Engineer: The target is a GST N-terminal domain-containing protein from Gammaproteobacteria: MLHWLTSLISKPLRRDPARQRQVDQETSRLALYQFPLCPFCIKVNRVIRKLNLKIEQRNAASDPNWADELQQLGGKLQTPCLKIEQKDGDRWLYESDDIIRYLRQRFATSRDLSKDHIA

The starting minibinder is: NLKKLIYEMAYIMYYVYDEEGNMEGLRLYRALVKAAGNGDLKAAKRIYYDFMRLMKKVIKARQ

In silico complex, binder last:
């Protein structure tokens, strides 16, 4: 039964190499505070995988340092939360739908979604 | 056991199920986690089978 599902695994998008390198450089400034198996965290991480993004995962359930940072610097111990490094300080973006909208606006542009570059 | 059901459903949600704009799979997963937190194996199994029925519909629609 689960074996028949493997043929249905959705494939992450593929970008031209130059765009992917730019994306990876930009996502190196992001971190996702999350609880594994949390429904909304799975929802966000599915989008991260589908968009072929490399975003650091900070497990706030298993590492009290991440939980403390989320509470003290983010403002509340709630996941998922995307930390966005910026020149003037970090932005702490809560709510799975807002995180997904942010990621799509930045990393699902027409250049990212073009199918003509698929080999 | 209850952890196995959760892991299997999470795997499907993460790799297989593309539910953008459809919250039914997410609702079932949340219900499973809640049932497991209560130790309610009968409810968890029912929710798991409802999810598998949903997945069969999703697969048929992809054909």
């Amino acid at each position: 039964m689960l074996h028949w599902l493997t043929s249905l695994i959705s494939k992450p998008l593929r970008r031209d190499p130059a765009r992917q390198r730019q994306v990876d450089q930009e996502t190196s400034r992001l971190a996702l505070y999350q609880f594994p198996l949390c429904p909304f965290c799975i929802k966000v991480n599915r989008v991260i995988r589908k968009l072929n993004l490399k975003i650091e995962q900070r497990n706030a359930a298993s590492d009290p340092n991440w939980a403390d940072e989320l509470q003290q610097l983010g403002g509340k111990l709630q996941t998922p939360c995307l930390k966005i490094e910026q020149k003037d300080g970090d932005r702490w973006l809560y709510e799975s739908d807002d995180i997904i909208r942010y990621l799509r606006q930045r990393f699902a542009t027409s250049r990212d979604l073009s199918k003509d570059h698929i080999a | 056991n209850l952890k196995k059901l959760i892991y299997e459903m999470a795997y499907i949600m993460y790799y297989v199920y593309d539910e953008e704009g459809n919250m039914e799979g997410l609702r079932l997963y949340r219900a499973l986690v809640k049932a497991a937190g209560n130790g309610d194996l009968k409810a968890a199994k029912r929710i798991y089978y409802d999810f598998m029925r949903l997945m069969k519909k999703v697969i048929k629609a992809r054909q």

How does it sit?

Analyst: Its first helix lies against the target's Leu5, Ile9, Leu37 and Arg46, its second against Pro39, and its third against Trp4 and Leu8. All structures and binding outcomes here are computed, not measured.

Engineer: Take the binder changes I6T and Y15T. Ile6 grazes target Leu37, while Tyr15 rests on target Ile9 and Arg49 and hydrogen-bonds to Ser10.

Analyst: This mutant is far less likely to bind, by the model. No reliable pose emerges. Both side chains shrink, but neither can be blamed alone.

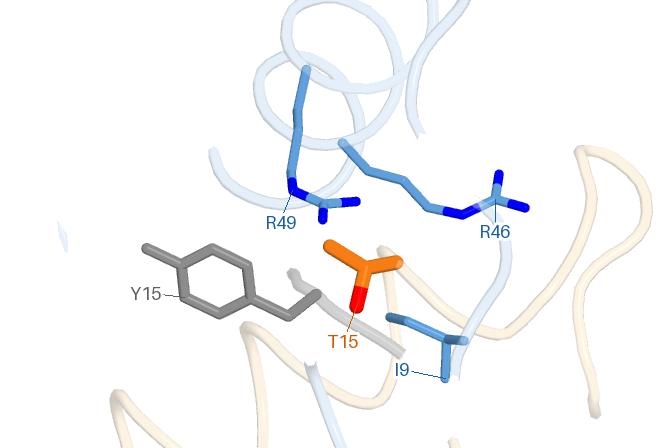
Y15T near target Ile9, Arg46 and Arg49, with the old side chain gray, the new one orange and target residues blue. These views use one predicted model apiece and draw its polar contacts as dashes; the description keeps to bonds found in a majority of the models.

Engineer: What about Y7W and V16M? Tyr7 touches target Leu37, and Val16 touches target Leu5 and Leu8.

Analyst: They are predicted to weaken binding greatly. The placement becomes uncertain, perhaps because larger side chains crowd these spots.

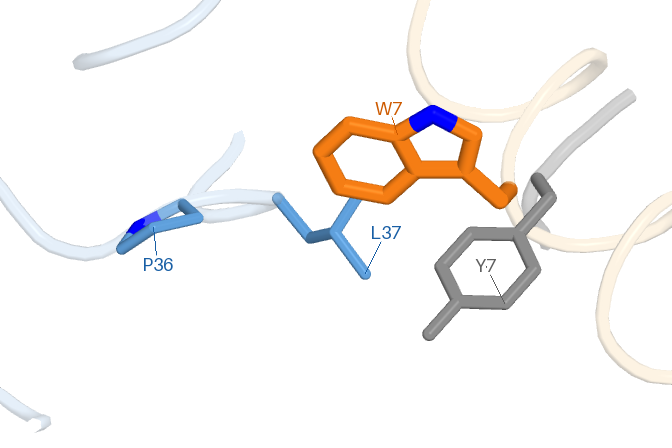
Y7W overlaid on the earlier pose, near target Pro36 and Leu37.

Engineer: And K4E, Y15T, K42R and K60A? Only Tyr15 has steady contacts, with target Ile9, Ser10 and Arg49.

Analyst: Together they are expected to enhance affinity greatly, and this becomes the running best. The pose shifts, and Thr15 sits against target Ile9 and Arg46. Binder Leu5 gains target Leu2, and binder Tyr7 gains target Pro36. Threonine may permit this seating, but Y15T also appeared in a losing mutant, so the credit stays with the group.

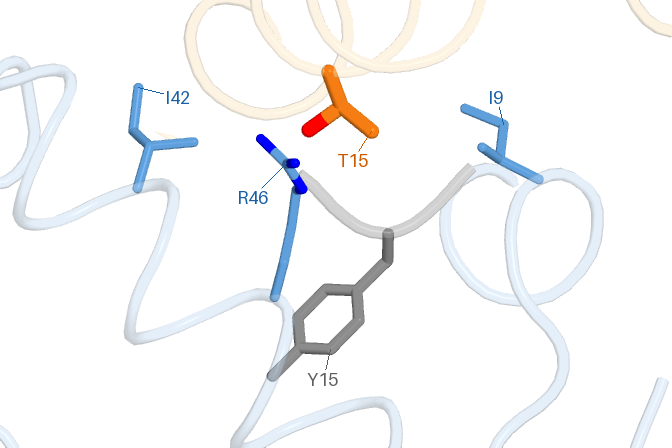
Y15T, with the old binder overlaid on the new pose, near target Ile9, Ile42 and Arg46.

Engineer: Now N1S, E4R, T15Y and K34R. Thr15 touches target Ile9 and Arg46; the others have no stable contact.

Analyst: Binding is predicted to diminish sharply, with no dependable pose. The restored ring or the charge reversal at position 4 could be responsible.

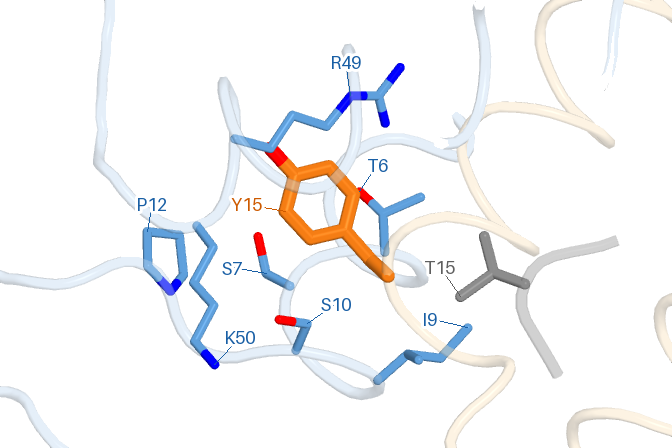
T15Y overlaid on the earlier pose, near target Ile9, Ser10, Arg49 and Lys50.

Engineer: How do D18G and R62M fare? Asp18 forms a salt bridge with target Arg46, and Arg62 hydrogen-bonds to the backbone of target Leu8 and Ile9.

Analyst: The model makes this mutant much less likely to bind and cannot place it confidently. Neither new side chain can make those bonds, and glycine may loosen the helix.

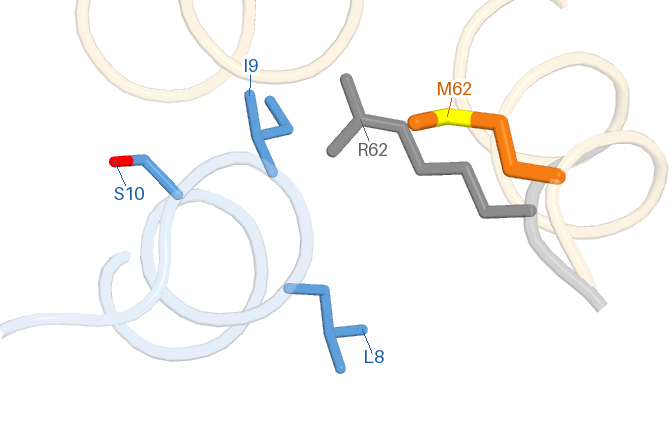
R62M overlaid on the earlier pose, near target Leu8, Ile9 and Ser10.

Engineer: Consider G25A and K34R, both in the second helix and without steady target contacts.

Analyst: The pair is predicted to strengthen binding and joins the running best. Neither new residue engages the target, though binder Met9 reaches target Leu2. Alanine may steady the helix better than glycine; the contacts leave the gain unexplained.

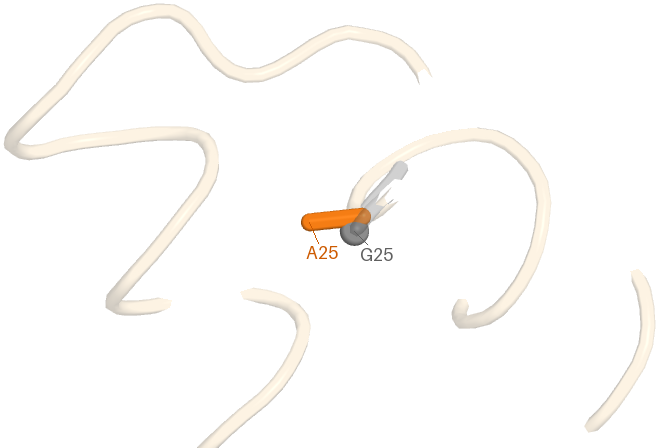
G25A, with no target residue close enough to draw.

Engineer: And M13L alone? Met13, in the first helix, has no lasting target contact.

Analyst: It is expected to enhance affinity, so it is kept. Leu13 also stays off the target, but binder Tyr11 gains a hydrogen bond to target Ser10, and binder Ile59 meets target Leu5. Leucine may adjust how the binder's helices pack.

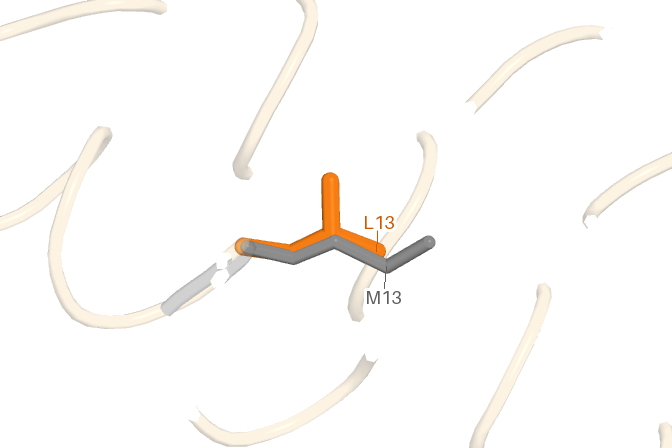
M13L, with no target residue near enough to show.

Engineer: What of A10Q and E19K? Ala10 brushes target Leu37 and Ile42; Glu19 forms salt bridges with target Arg46 and Lys50.

Analyst: They are predicted to diminish binding severely, leaving no credible pose. Lysine would face two positive charges, and glutamine may not fit where alanine does.

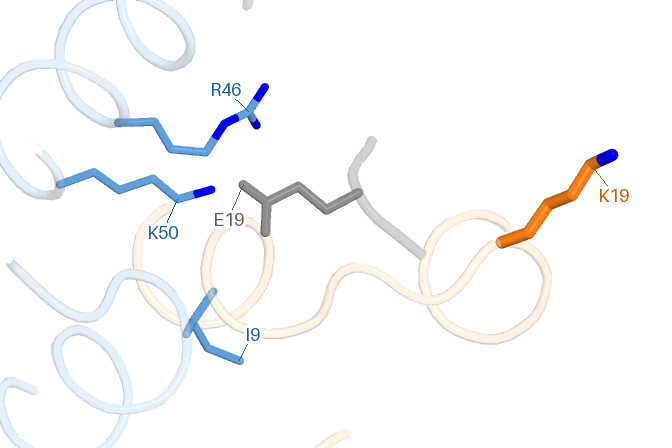
E19K overlaid on the earlier pose, near target Ile9, Arg46 and Lys50.

Engineer: Then F51W, in the third helix, where Phe51 lies against target Leu2 and Leu5?

Analyst: A large reduction in affinity is expected. Tryptophan touches the same leucines, but binder Ile12 loses target Leu2 and binder Tyr11 loses target Ser10. The bigger ring probably displaces its neighbours.

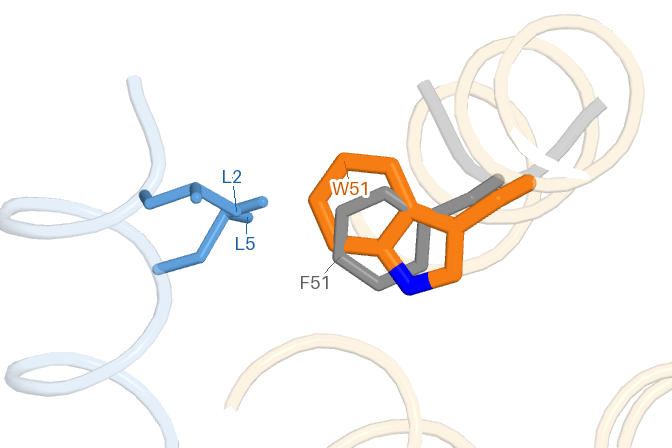
F51W beside target Leu2 and Leu5.

Engineer: Take Y14F, T15Y, V16L and A25G. On the target, Tyr14 touches Pro39, Ile42 and Lys43, Thr15 touches Ile9 and Arg46, and Val16 skims Ile9. Ala25 has no steady partner.

Analyst: This set is predicted to weaken binding. Phe14 keeps the same partners, while Leu16 and Gly25 make no steady contact. Tyr15 adds target Ser10 and a hydrogen bond to the Ile9 backbone, but binder Tyr11 loses Ser10, possibly a poor exchange.

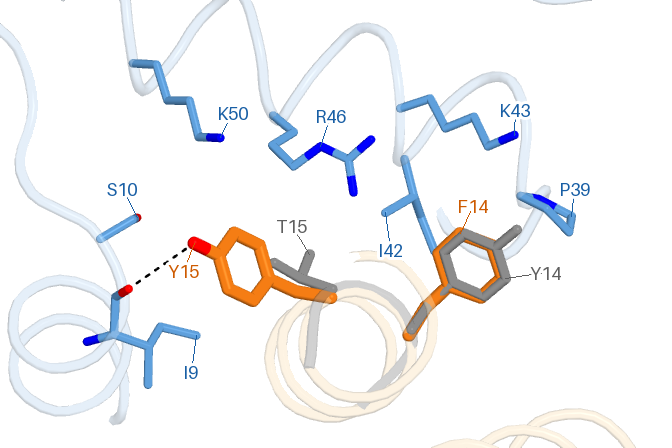
T15Y and Y14F near target Ile9, Ser10, Pro39, Ile42, Lys43 and Arg46.

Engineer: What about T15Y with A60K? Thr15 sits on target Ile9 and Arg46, and Ala60 is free of the target.

Analyst: By the model, binding is far less likely. Lys60 makes no steady contact. Tyr15 reaches further, to target Ser10 and Lys50, yet binder Tyr11 loses target Thr6 and Ser10. The two rings may compete for space, although the lysine could also contribute.

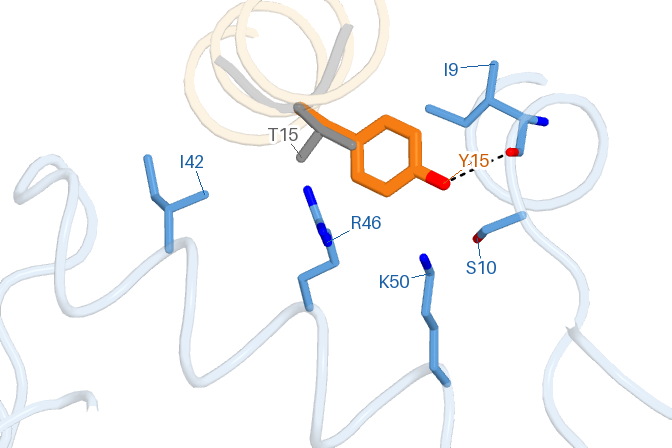
T15Y near target Ile9, Ser10, Ile42, Arg46 and Lys50.

Engineer: Now L5D, Y14A, T15N and E19Y. Their present target partners are Leu2 for Leu5; Pro39, Ile42 and Lys43 for Tyr14; Ile9 and Arg46 for Thr15; and Arg46 and Lys50 for Glu19.

Analyst: Affinity is expected to be greatly reduced, and no trustworthy pose appears. Putting charge against a leucine, removing a packed ring and giving up salt bridges could each hurt.

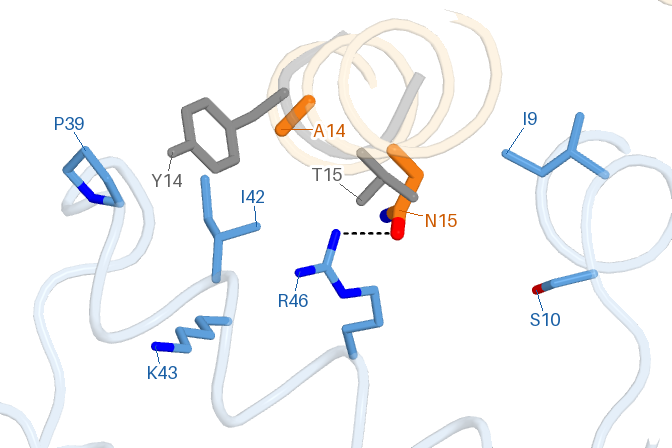
T15N and Y14A near target Ile9, Pro39, Ile42, Lys43 and Arg46.

Engineer: And Y7F with E8V? Tyr7 rests on target Pro36 and Leu37, while Glu8 hydrogen-bonds to target His3 and the Leu2 backbone.

Analyst: The two are predicted to weaken binding considerably. Phe7 keeps both partners, but Val8 has none, and binder Tyr11 loses target Ser10 and Ile42. Losing the glutamate's bonds seems the likelier cause.

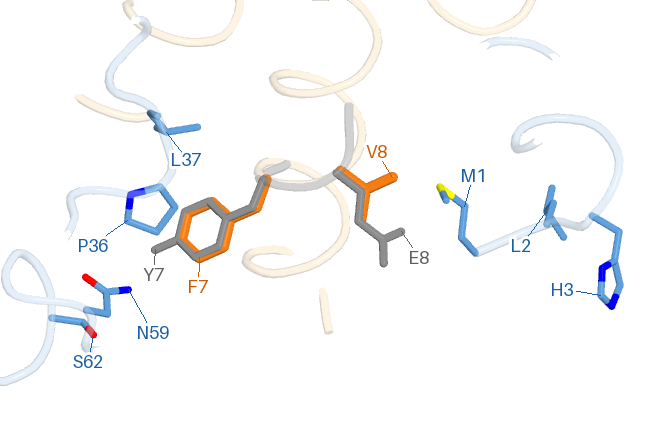
Y7F and E8V near target Leu2, His3, Pro36 and Leu37.

Engineer: Consider E8R, D18A, Y29Q and F51L. Glu8 bonds to target Leu2 and His3, Asp18 to target Arg46, and Tyr29 to the target's Leu37 backbone. Phe51 touches target Leu2 and Leu5.

Analyst: The mutant is far less likely to bind, by the model, and has no settled pose. Two acids and two rings go at once, so the cause cannot be separated out.

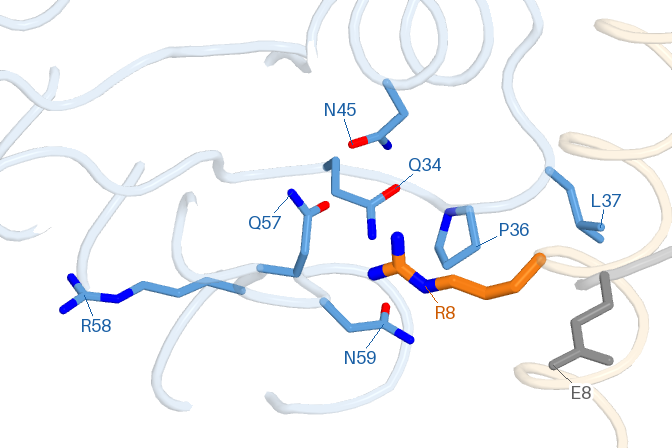
E8R overlaid on the earlier pose, near target Pro36, Leu37, Asn45 and Asn59.

Engineer: How about E19D and I59V? Glu19 pairs with target Arg46 and Lys50, and Ile59 touches target Trp4 and Leu5.

Analyst: These are expected to reduce affinity. Asp19 holds only Arg46, Val59 moves to target Leu8, and binder Tyr11 loses target Ser10. Each side chain is a carbon smaller, so reach may matter.

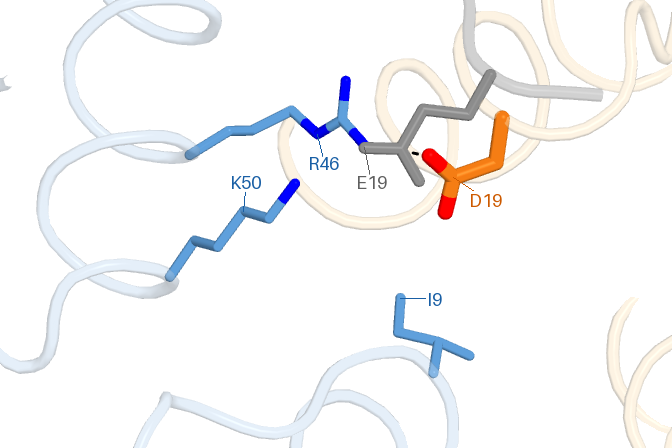
E19D near target Ile9, Arg46 and Lys50.

Engineer: And T15V, where Thr15 touches target Ile9 and Arg46?

Analyst: Predicted binding is essentially unchanged, and the running best stands. Valine keeps both partners, suggesting that compact shape matters more than the hydroxyl. Binder Asp18 loses target Arg46 and Glu19 loses target Lys50, apparently at little net cost.

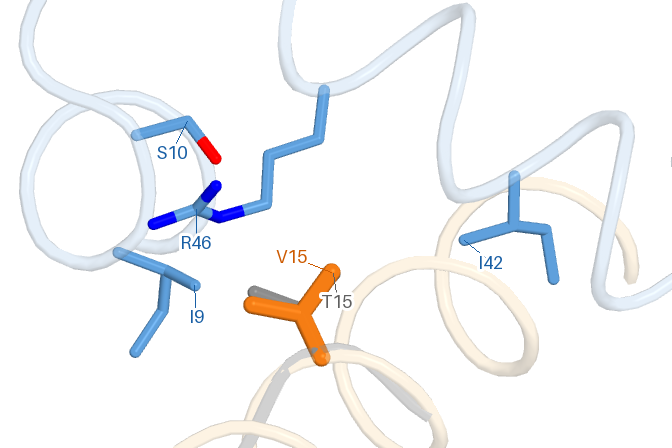
T15V near target Ile9, Ser10, Ile42 and Arg46.

Engineer: Which design is best overall?

Analyst: The one carrying K4E, M13L, Y15T, G25A, K34R, K42R and K60A, which is predicted to bind far more strongly than the start: NLKELIYEMAYILYTVYDEEGNMEALRLYRALVRAAGNGDLRAAKRIYYDFMRLMKKVIAARQ

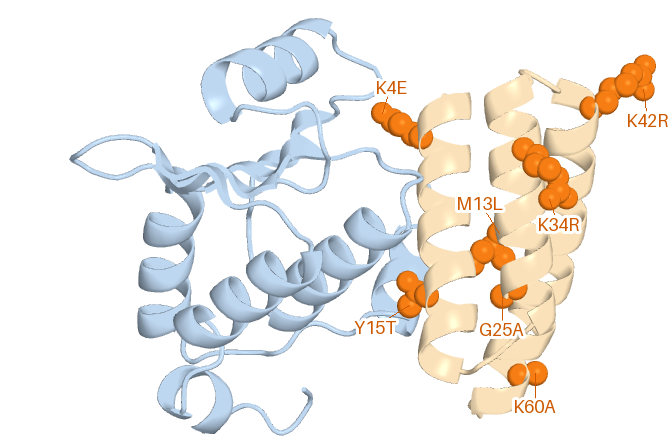
The final complex, with the target pale blue, the binder pale orange and side chains that differ from the start as orange spheres.

Engineer: So what does this target want?

Analyst: The predictions favor hydrophobic binder residues at 5, 12, 51, 55 and 59 against the target's Leu2, Trp4, Leu5 and Ile9. They favor binder rings at 7, 11, 14 and 29 along the target surface from Pro36 to Arg46, with Tyr11 also reaching Ser10. Binder Glu8 and Arg62 bond to the target's N-terminal stretch, and acids at 18 and 19 face its Arg46 and Lys50. Position 15 suits threonine or valine, while Leu13, and Ala25 with Arg34, seem to help indirectly.

The clearest change to avoid is tryptophan at 51. With less certainty, because other changes accompany them, the predictions disfavor tyrosine at 15 in this pose, losing Glu8, and shortening Glu19 or reversing its charge.